Designing a Nanobody Against a DUF1292 Domain-Containing Protein

Target sequence: MSVSIKEAAMRRDEEGSYVGKTVFELEGHKAGYEINFFSKKGKDWDYSLSFADEPGSEELFLELDARLEEDDELFDLLLDAALDAEQA

Starting nanobody, numbered sequentially along the chain: QVQLQESGGGLVQAGGSLRLSCAASGRNFSRYGVGWYRQAPGKERELVATISAYRRTHYADSVRGRFTIARDNAKNTVYLQMNSLNPEDTAVYYCNARRYDITTNELYDYWGQGTQVTVSS

The two are predicted to dock like this:
Amino acid sequence: MSVSIKEAAMRRDEEGSYVGKTVFELEGHKAGYEINFFSKKGKDWDYSLSFADEPGSEELFLELDARLEEDDELFDLLLDAALDAEQA
Amino acid sequence: QVQLQESGGGLVQAGGSLRLSCAASGRNFSRYGVGWYRQAPGKERELVATISAYRRTHYADSVRGRFTIARDNAKNTVYLQMNSLNPEDTAVYYCNARRYDITTNELYDYWGQGTQVTVSS
């Protein structure tokens, strides 16, 4: 799996919810990506995908967005990175 | 590193139910995706259901609506509730745990030894 993690973070907001992100690059993609995570209790996770800086190919973005819904290994490694970055 | 032990198999009449358990030993089981696979005699092993580390689930079409996968991380156990069983569900059922570790760039992939499910007509 050809993923490069550039930045990861996780914090608790004022209501105790988890708010995090992972910034990453994929082999074959010129643009970098940011996935943002949200969970009230750390059990069920919502996410959204965006370009990290400059916009890239919309076609590749949509393919990646669809992939995240089905590729649990990719999703899990991106969320793991954010959770591991939470300050103890 | 992770060892898996299946249980809960047995003989059941068509229309019946069984609950399989996959108990894990080892560290970080909660970070593994877990799947149930089955293999009938003379056939290839096929995916039945998966549950990710973050509780996303997927089911084979042949079992959707009849089987439910769930995990209890406090007990290091994943369950497969099998309802409305028919003879075509007869197989050895295997538990699989997988995790890609980005820091070591390794795929960890562990299998149990299997539990027999037999559905009589």
């Amino acid at each position: 799996m050809s993923v490069s993690i550039k930045e990861a973070a996780m914090r608790r907001d004022e209501e105790g919810s988890y708010v995090g992100k992972t910034v990453f690059e994929l082999e074959g993609h010129k643009a970098g990506y940011e996935i943002n995570f949200f969970s009230k209790k750390g059990k069920d996770w919502d996410y959204s995908l965006s370009f990290a800086d400059e916009p890239g190919s919309e076609e590749l973005f949509l393919e990646l967005d669809a992939r995240l819904e089905e590729d649990d290994e990719l999703f899990d490694l991106l969320l793991d990175a954010a959770l591991d970055a939470e300050q103890a | 590193q992770v060892q898996l032990q299946e249980s809960g198999g047995g003989l059941v009449q068509a229309g019946g139910s069984l609950r399989l358990s996959c108990a894990a030993s080892g560290r970080n089981f909660s970070r593994y995706g877990v799947g149930w696979y089955r293999q009938a005699p003379g056939k290839e092993r096929e995916l039945v259901a998966t549950i990710s580390a973050y509780r996303r689930t997927h089911y084979a079409d042949s079992v959707r609506g009849r089987f439910t996968i769930a995990r209890d991380n406090a007990k290091n156990t994943v369950y497969l509730q099998m309802n409305s069983l028919n003879p075509e569900d007869t197989a050895v059922y295997y538990c699989n745990a997988r995790r890609y570790d980005i820091t070591t760039n390794e795929l960890y992939d562990y299998w149990g030894q299997g539990t027999q499910v037999t559905v009589s007509s």

All structures and binding effects described here were computed, and none should be taken as an experimental finding.

1. Within the binder, R31K/R56N/Y100W greatly decreased predicted affinity, and the variant could not be placed reliably on the target. In the starting design, CDR1 Arg31 formed salt bridges with target Asp80 and Asp84, and CDR3 Tyr100 lay against target Met1 and Leu77. CDR2 Arg56 paired with target Asp72 and hydrogen-bonded to the backbone of Leu68 and Glu69, a combination that short, neutral asparagine was unlikely to reproduce. The starting sequence remained the working design.

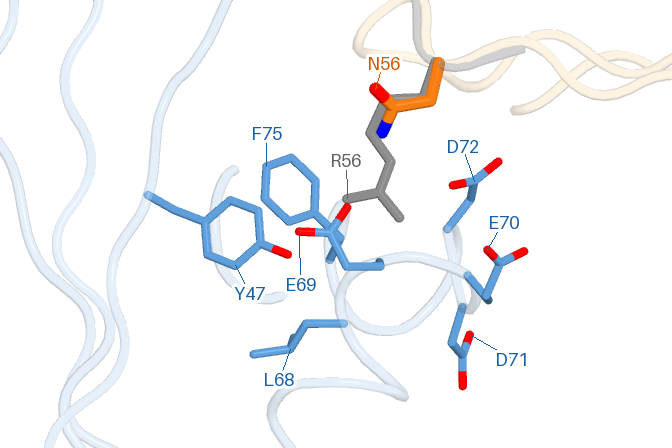
R56N near target Leu68, Glu69 and Asp72, overlaid on the earlier pose, with the old side chain gray, the new one orange and target residues blue. In every panel, a dashed line is a polar contact in that particular model; some don't hold up in repeat predictions, and the text doesn't count them.

2. After T50E/R99Y/Y100H, the binder was predicted to hold the target more loosely than the working design did. CDR3 Tyr99 only grazed target Asp80, where arginine had made a salt bridge. His100 kept contact with target Leu77 but lost Met1. In CDR2, Glu50 brought a negative charge close to target Asp72, which probably added repulsion.

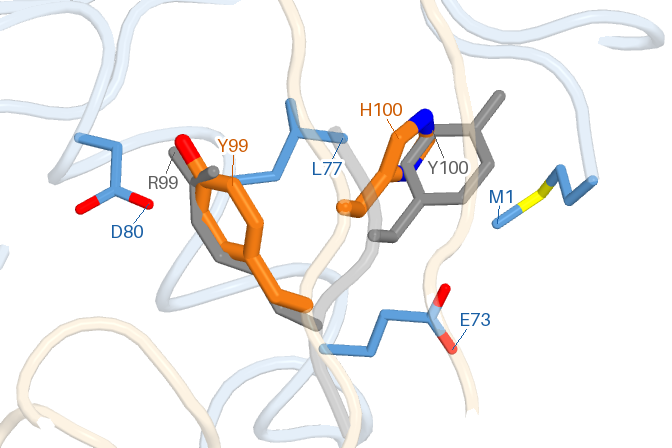
Y100H and R99Y with target Met1, Glu73, Leu77 and Asp80.

3. R56K/H58K/Y100R made predicted binding much weaker, leaving no dependable model of the complex. CDR2 His58 had rested against target Glu70 and hydrogen-bonded to Asp72. Lys56 preserved the charge of arginine but lacked its flat guanidinium group, which can donate several hydrogen bonds at once. Added positive charge was apparently not sufficient on this acidic surface.

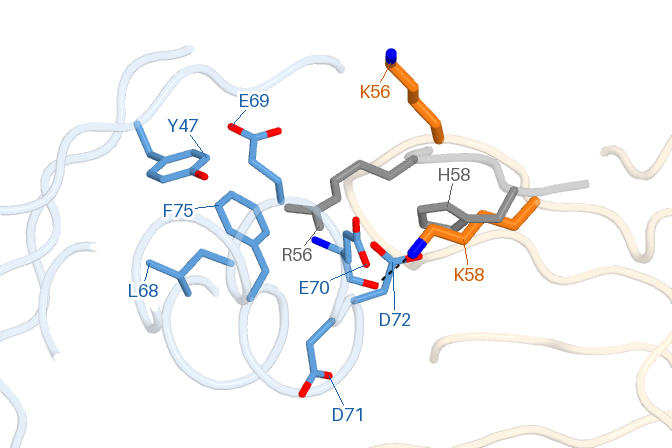
R56K and H58K with target Leu68, Glu69, Glu70 and Asp72.

4. The binder was altered by R31I/R56W/Y100F. Its modelled grip was thereby greatly loosened, and its position became uncertain. The swaps removed both positive charges facing target Asp72, Asp80 and Asp84, along with the hydroxyl of Tyr100, which had hydrogen-bonded to the target's Met1 backbone. Hydrophobic bulk was probably a poor substitute.

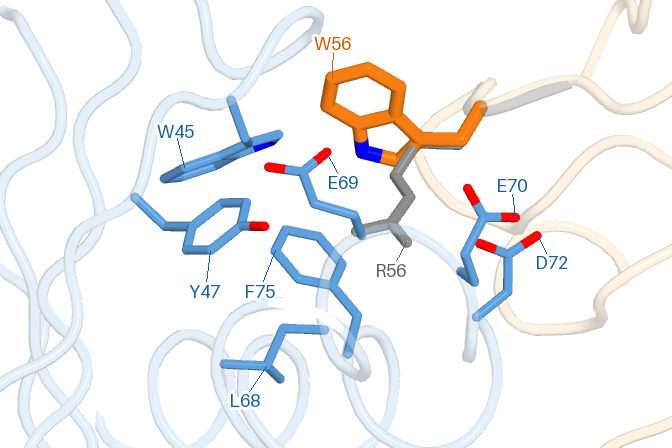
R56W overlaid on the earlier pose, near target Glu69, Asp72 and Phe75.

5. R56S/Y100F/I102L, when placed in the working design, shifted predicted binding very unfavorably, with no well-defined complex. CDR3 Ile102 had touched target Val3, and leucine was a conservative replacement. Serine was the more drastic swap, probably too short to span target Glu69, Asp72 and Phe75 as Arg56 had.

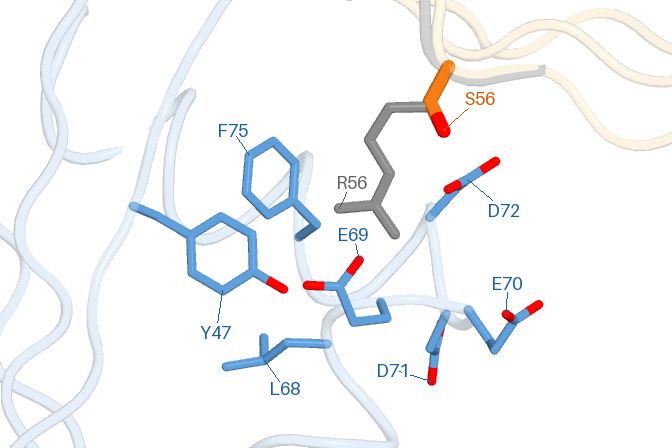
R56S overlaid on the earlier pose, near target Glu69, Asp72 and Phe75.

6. Within CDR3, N105V did not appreciably alter predicted affinity. Asn105 had only brushed target Met1, and valine found no lasting partner, so little was lost or gained. The working design was unchanged.

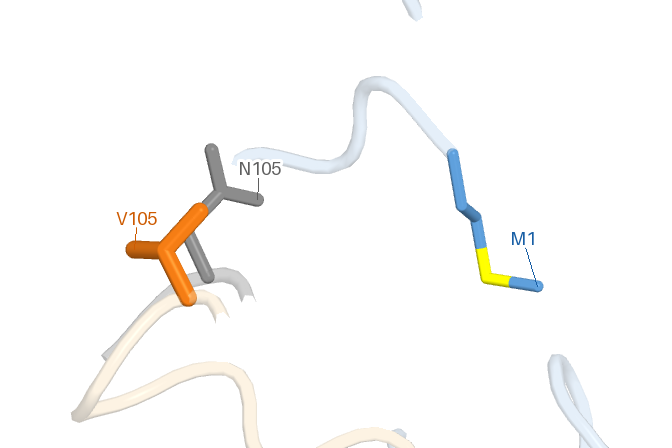
N105V beside target Met1.

7. After G33R/H58K/Y100R, the binder was expected to hold on more loosely than the working design. Lys58 formed a salt bridge with target Asp72 and Arg100 another with Glu73, while CDR1 Arg33 scarcely reached Asp72. However, position 100 lost target Met1 and Leu77, and Ile102 exchanged Val3 for Leu77. These losses may have outweighed the new charge pairs. Since this variant retained a defined pose, R56K became the likeliest culprit in variant 3.

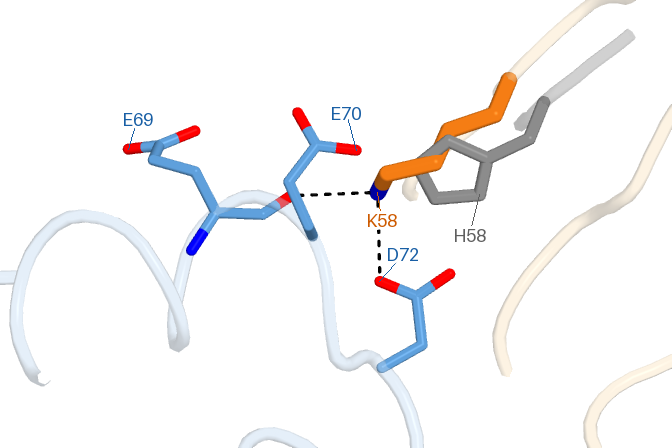
H58K with target Glu69, Glu70 and Asp72.

8. Y100R/I102T/N105V made predicted binding stronger, and the variant became the working design. Arg100 gave up tyrosine's hydrogen bond but this time kept target Met1 and Leu77 while pairing with Glu73. Thr102 left target Val3 for Leu77, Asp80 and Ala81, and hydrogen-bonded to Asp84. Both side chains combined nonpolar and polar parts, which plausibly suited a helix with a leucine among acids. Val105 made only glancing contacts and had been neutral alone.

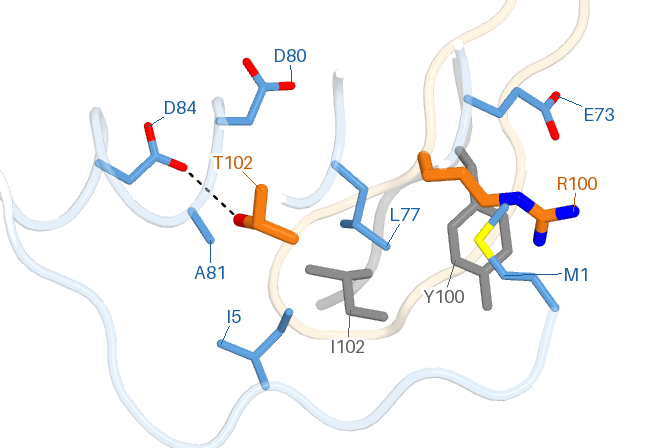
Y100R and I102T with target Met1, Glu73, Leu77, Asp80, Ala81 and Asp84.

9. The swaps R31Y/R56L/H58R sharply loosened the binder's predicted grip, and no trustworthy pose emerged. Tyrosine and leucine could not replace the salt bridges of Arg31 and Arg56. Arg58 offered a charge near target Glu70 and Asp72, both hydrogen-bond partners of His58, but evidently did not compensate.

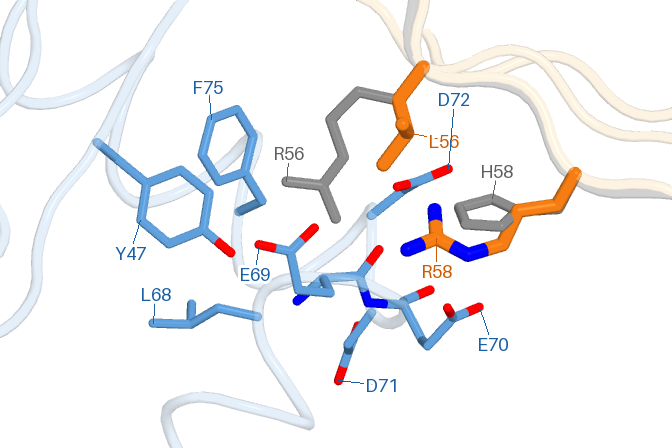
R56L and H58R overlaid on the earlier pose, near target Glu69, Glu70, Asp72 and Phe75.

10. R31A/T50Y/Y54K, introduced into the working design, shifted computed binding far in the unfavorable direction and left the pose unresolved. CDR2 Tyr54 had covered target Trp45, Asp76, Leu79, Asp80 and Leu83 and hydrogen-bonded to Asp80. Lysine matched the nearby acids but offered no ring for the hydrophobic residues. Ala31 also forfeited two salt bridges, and Tyr50 added bulk near target Asp72, so the causes could not be separated.

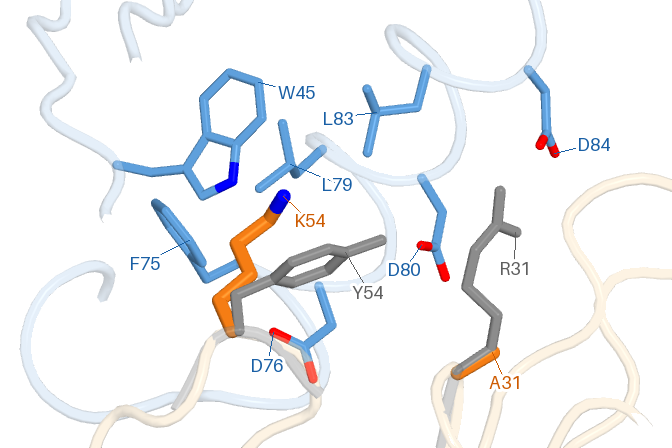
Y54K and R31A overlaid on the earlier pose, near target Trp45, Leu79, Asp80, Leu83 and Asp84.

11. Within CDR2, S52G increased predicted affinity and was carried into the working design. Ser52 had simply pressed against target Asp72, whereas Gly52 hydrogen-bonded to it through the backbone. Removing the side chain probably let the loop approach the acid more closely.

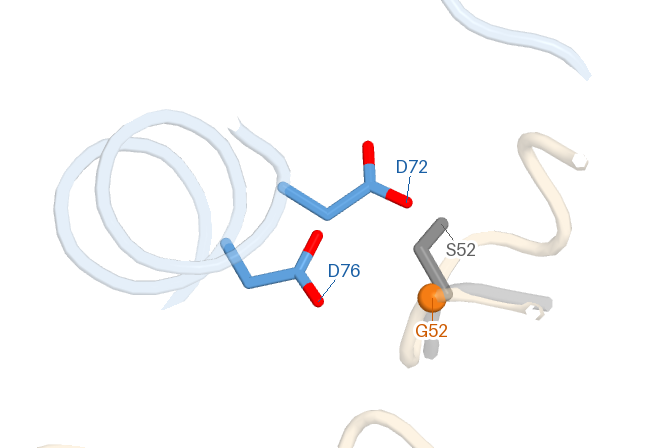
S52G with target Asp72 and Asp76.

12. After H58K/R98E/T102I, the binder was predicted to hold on far more loosely than the working design, with no settled orientation. CDR3 Arg98 had formed a salt bridge with target Glu73, and glutamate probably turned that attraction into repulsion. The variant also replaced His58 beside target Asp72 and removed the Thr102 hydroxyl near Asp80.

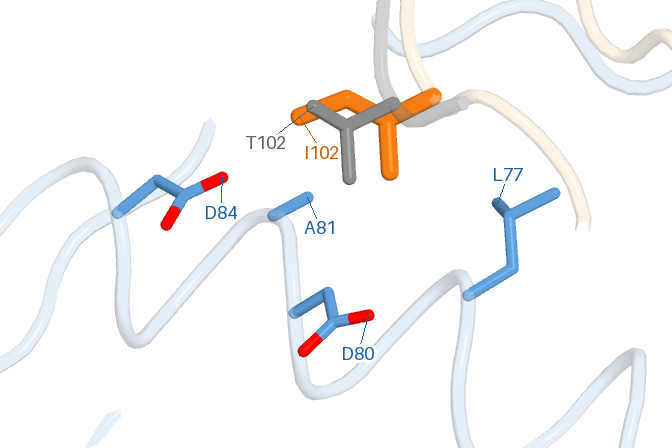
T102I with target Leu77, Asp80, Ala81 and Asp84.

13. R31N made predicted binding much weaker. Asn31 had no steady contact where arginine had bridged target Asp80 and Asp84, and Arg100 lost its salt bridge to target Glu73 as well. Small contact gains by binder Arg98 and Val105 did not offset this. As a single swap, it isolated the importance of Arg31, whose loss could also have hurt variants 1, 4, 9 and 10.

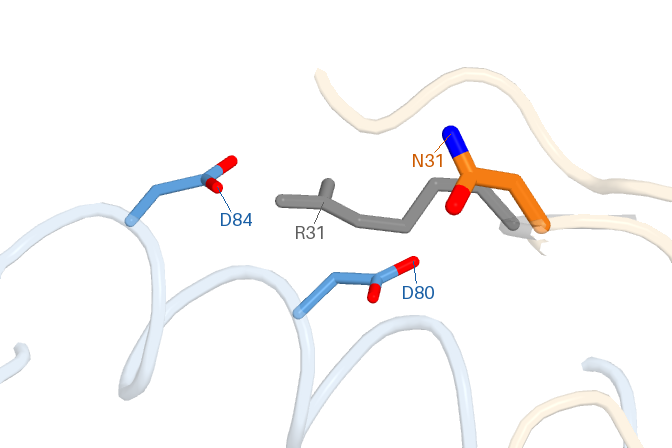
R31N with target Asp80 and Asp84.

14. The binder was changed by Y54T/R100A/V105L. Its computed grip was greatly loosened, and it could not be positioned with confidence. Threonine was probably too small to cover target Leu79 and Leu83 as Tyr54 had, and alanine lacked the reach and charge with which Arg100 engaged target Leu77 and Glu73. Val105 had had little contact to lose.

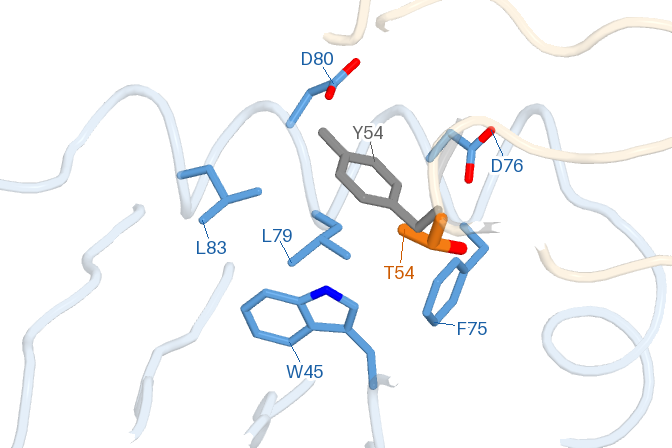
Y54T overlaid on the earlier pose, near target Trp45, Leu79, Asp80 and Leu83.

15. H58K/R100L/T102I, when placed in the working design, moved predicted binding very unfavorably. Leu100 kept target Leu77 but lost Glu73, Ile102 traded target Asp80 for Ile5, and Tyr54 lost target Trp45. Lys58 again paired with target Asp72. A more hydrophobic CDR3 may have suited the acidic helix poorly, although the contacts did not fully explain so large a drop. The pose survived, pointing to R98E as the reason it had not in variant 12.

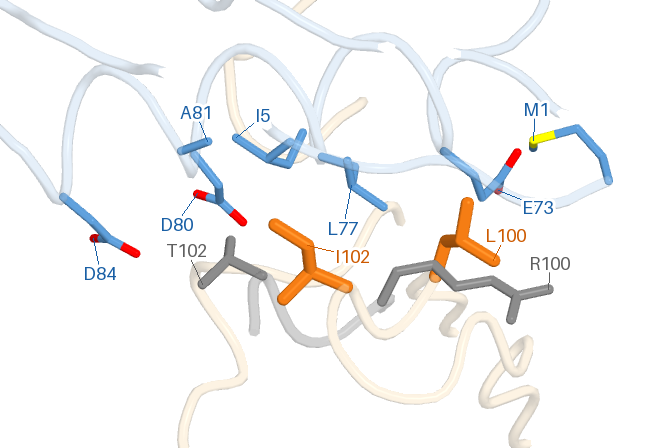
T102I and R100L with target Ile5, Glu73, Leu77 and Asp80.

16. Within CDR2, G52D/Y54G/R56K greatly decreased predicted affinity, and no reliable complex was obtained. Asp52 put an acid where glycine had bonded to target Asp72, Gly54 removed the aromatic ring, and Lys56 lacked arginine's hydrogen-bonding head. Any of these could have contributed.

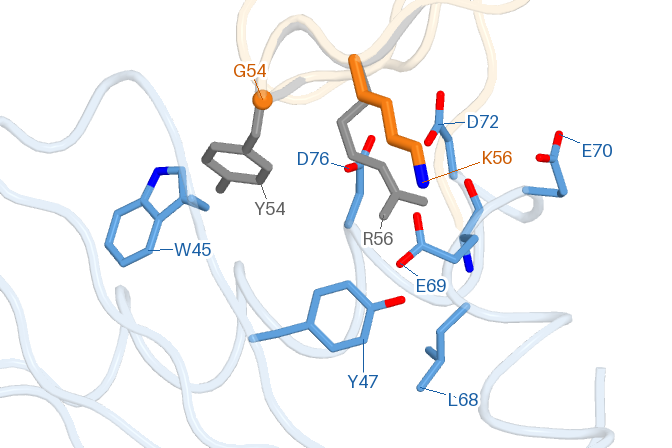
Y54G and R56K overlaid on the earlier pose, near target Trp45, Glu69, Asp72 and Asp76.

17. After D101E/T103D/L107M in CDR3, the binder was predicted to hold the target more tightly, and the variant became the working design. Thr103 had made no steady contact, but Asp103 formed a backbone-to-backbone hydrogen bond with target Val3 and another hydrogen bond with Ser4. Met107 settled against target Glu73, which leucine had only grazed, while Glu101, like aspartate, hardly touched target Leu77. Arg100 gained a bond to the target's Met1 backbone but lost its Glu73 salt bridge and came near the like charge of Arg67. Arg31 also lost its bridge to target Asp80, and Tyr54 its contact with Trp45. The new attachment to the target's N-terminal strand may have outweighed these losses.

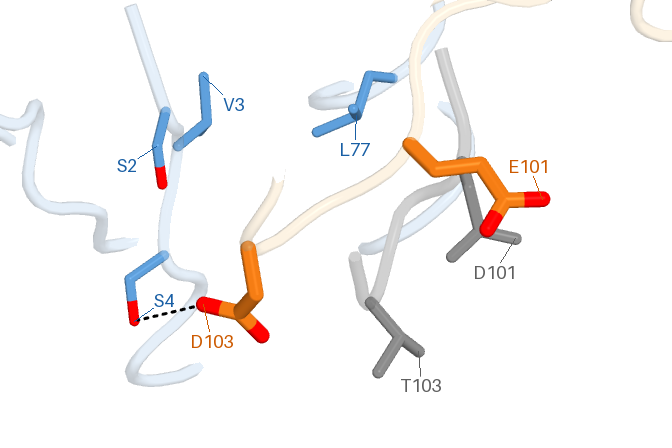
T103D and D101E with target Ser2, Val3, Ser4 and Leu77, the old binder overlaid on the new pose.

Variant 17 was the best design overall. It carried S52G/Y100R/D101E/I102T/T103D/N105V/L107M and was predicted to bind far better than the starting nanobody, with a confidently modelled interface.

Final sequence: QVQLQESGGGLVQAGGSLRLSCAASGRNFSRYGVGWYRQAPGKERELVATIGAYRRTHYADSVRGRFTIARDNAKNTVYLQMNSLNPEDTAVYYCNARRRETDTVEMYDYWGQGTQVTVSS

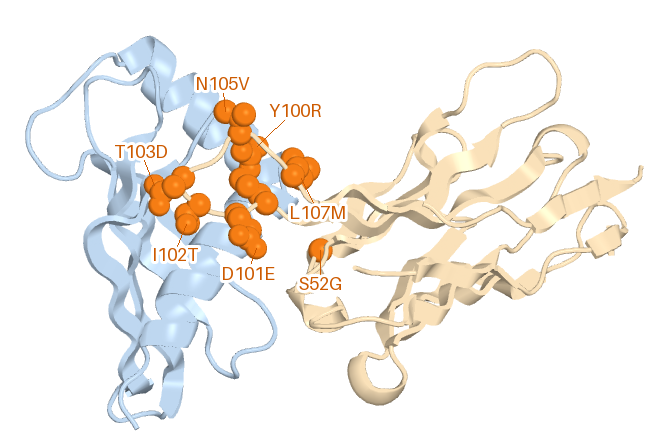
The final complex, with the target pale blue, the binder pale orange and side chains that differ from the start shown as orange spheres.

The predictions favored a binder that matched both the acids and the exposed hydrophobic residues of the target's helices. Arginine was preferred at binder position 31, facing target Asp84, and at 56, facing Asp72 and the Leu68 backbone. Tyr54 supplied a ring for target Leu79 and Leu83 and a hydrogen bond to Asp80. Glycine at 52 and histidine at 58 suited the region around target Asp72. The evidence was most direct at 31 and 52, since the other positions changed only in combination.

In CDR3, the models favored arginines at 98 and 100 and methionine at 107 against target Glu73, a small polar threonine at 102 beside Leu77, and an aspartate at 103 bonding to the Val3–Ser4 strand. They disfavored variants that replaced Arg31, Tyr54 or Arg56, even with lysine, that put acids at 50, 52 or 98 near target Asp72 and Glu73, or that made positions 100 and 102 both purely hydrophobic.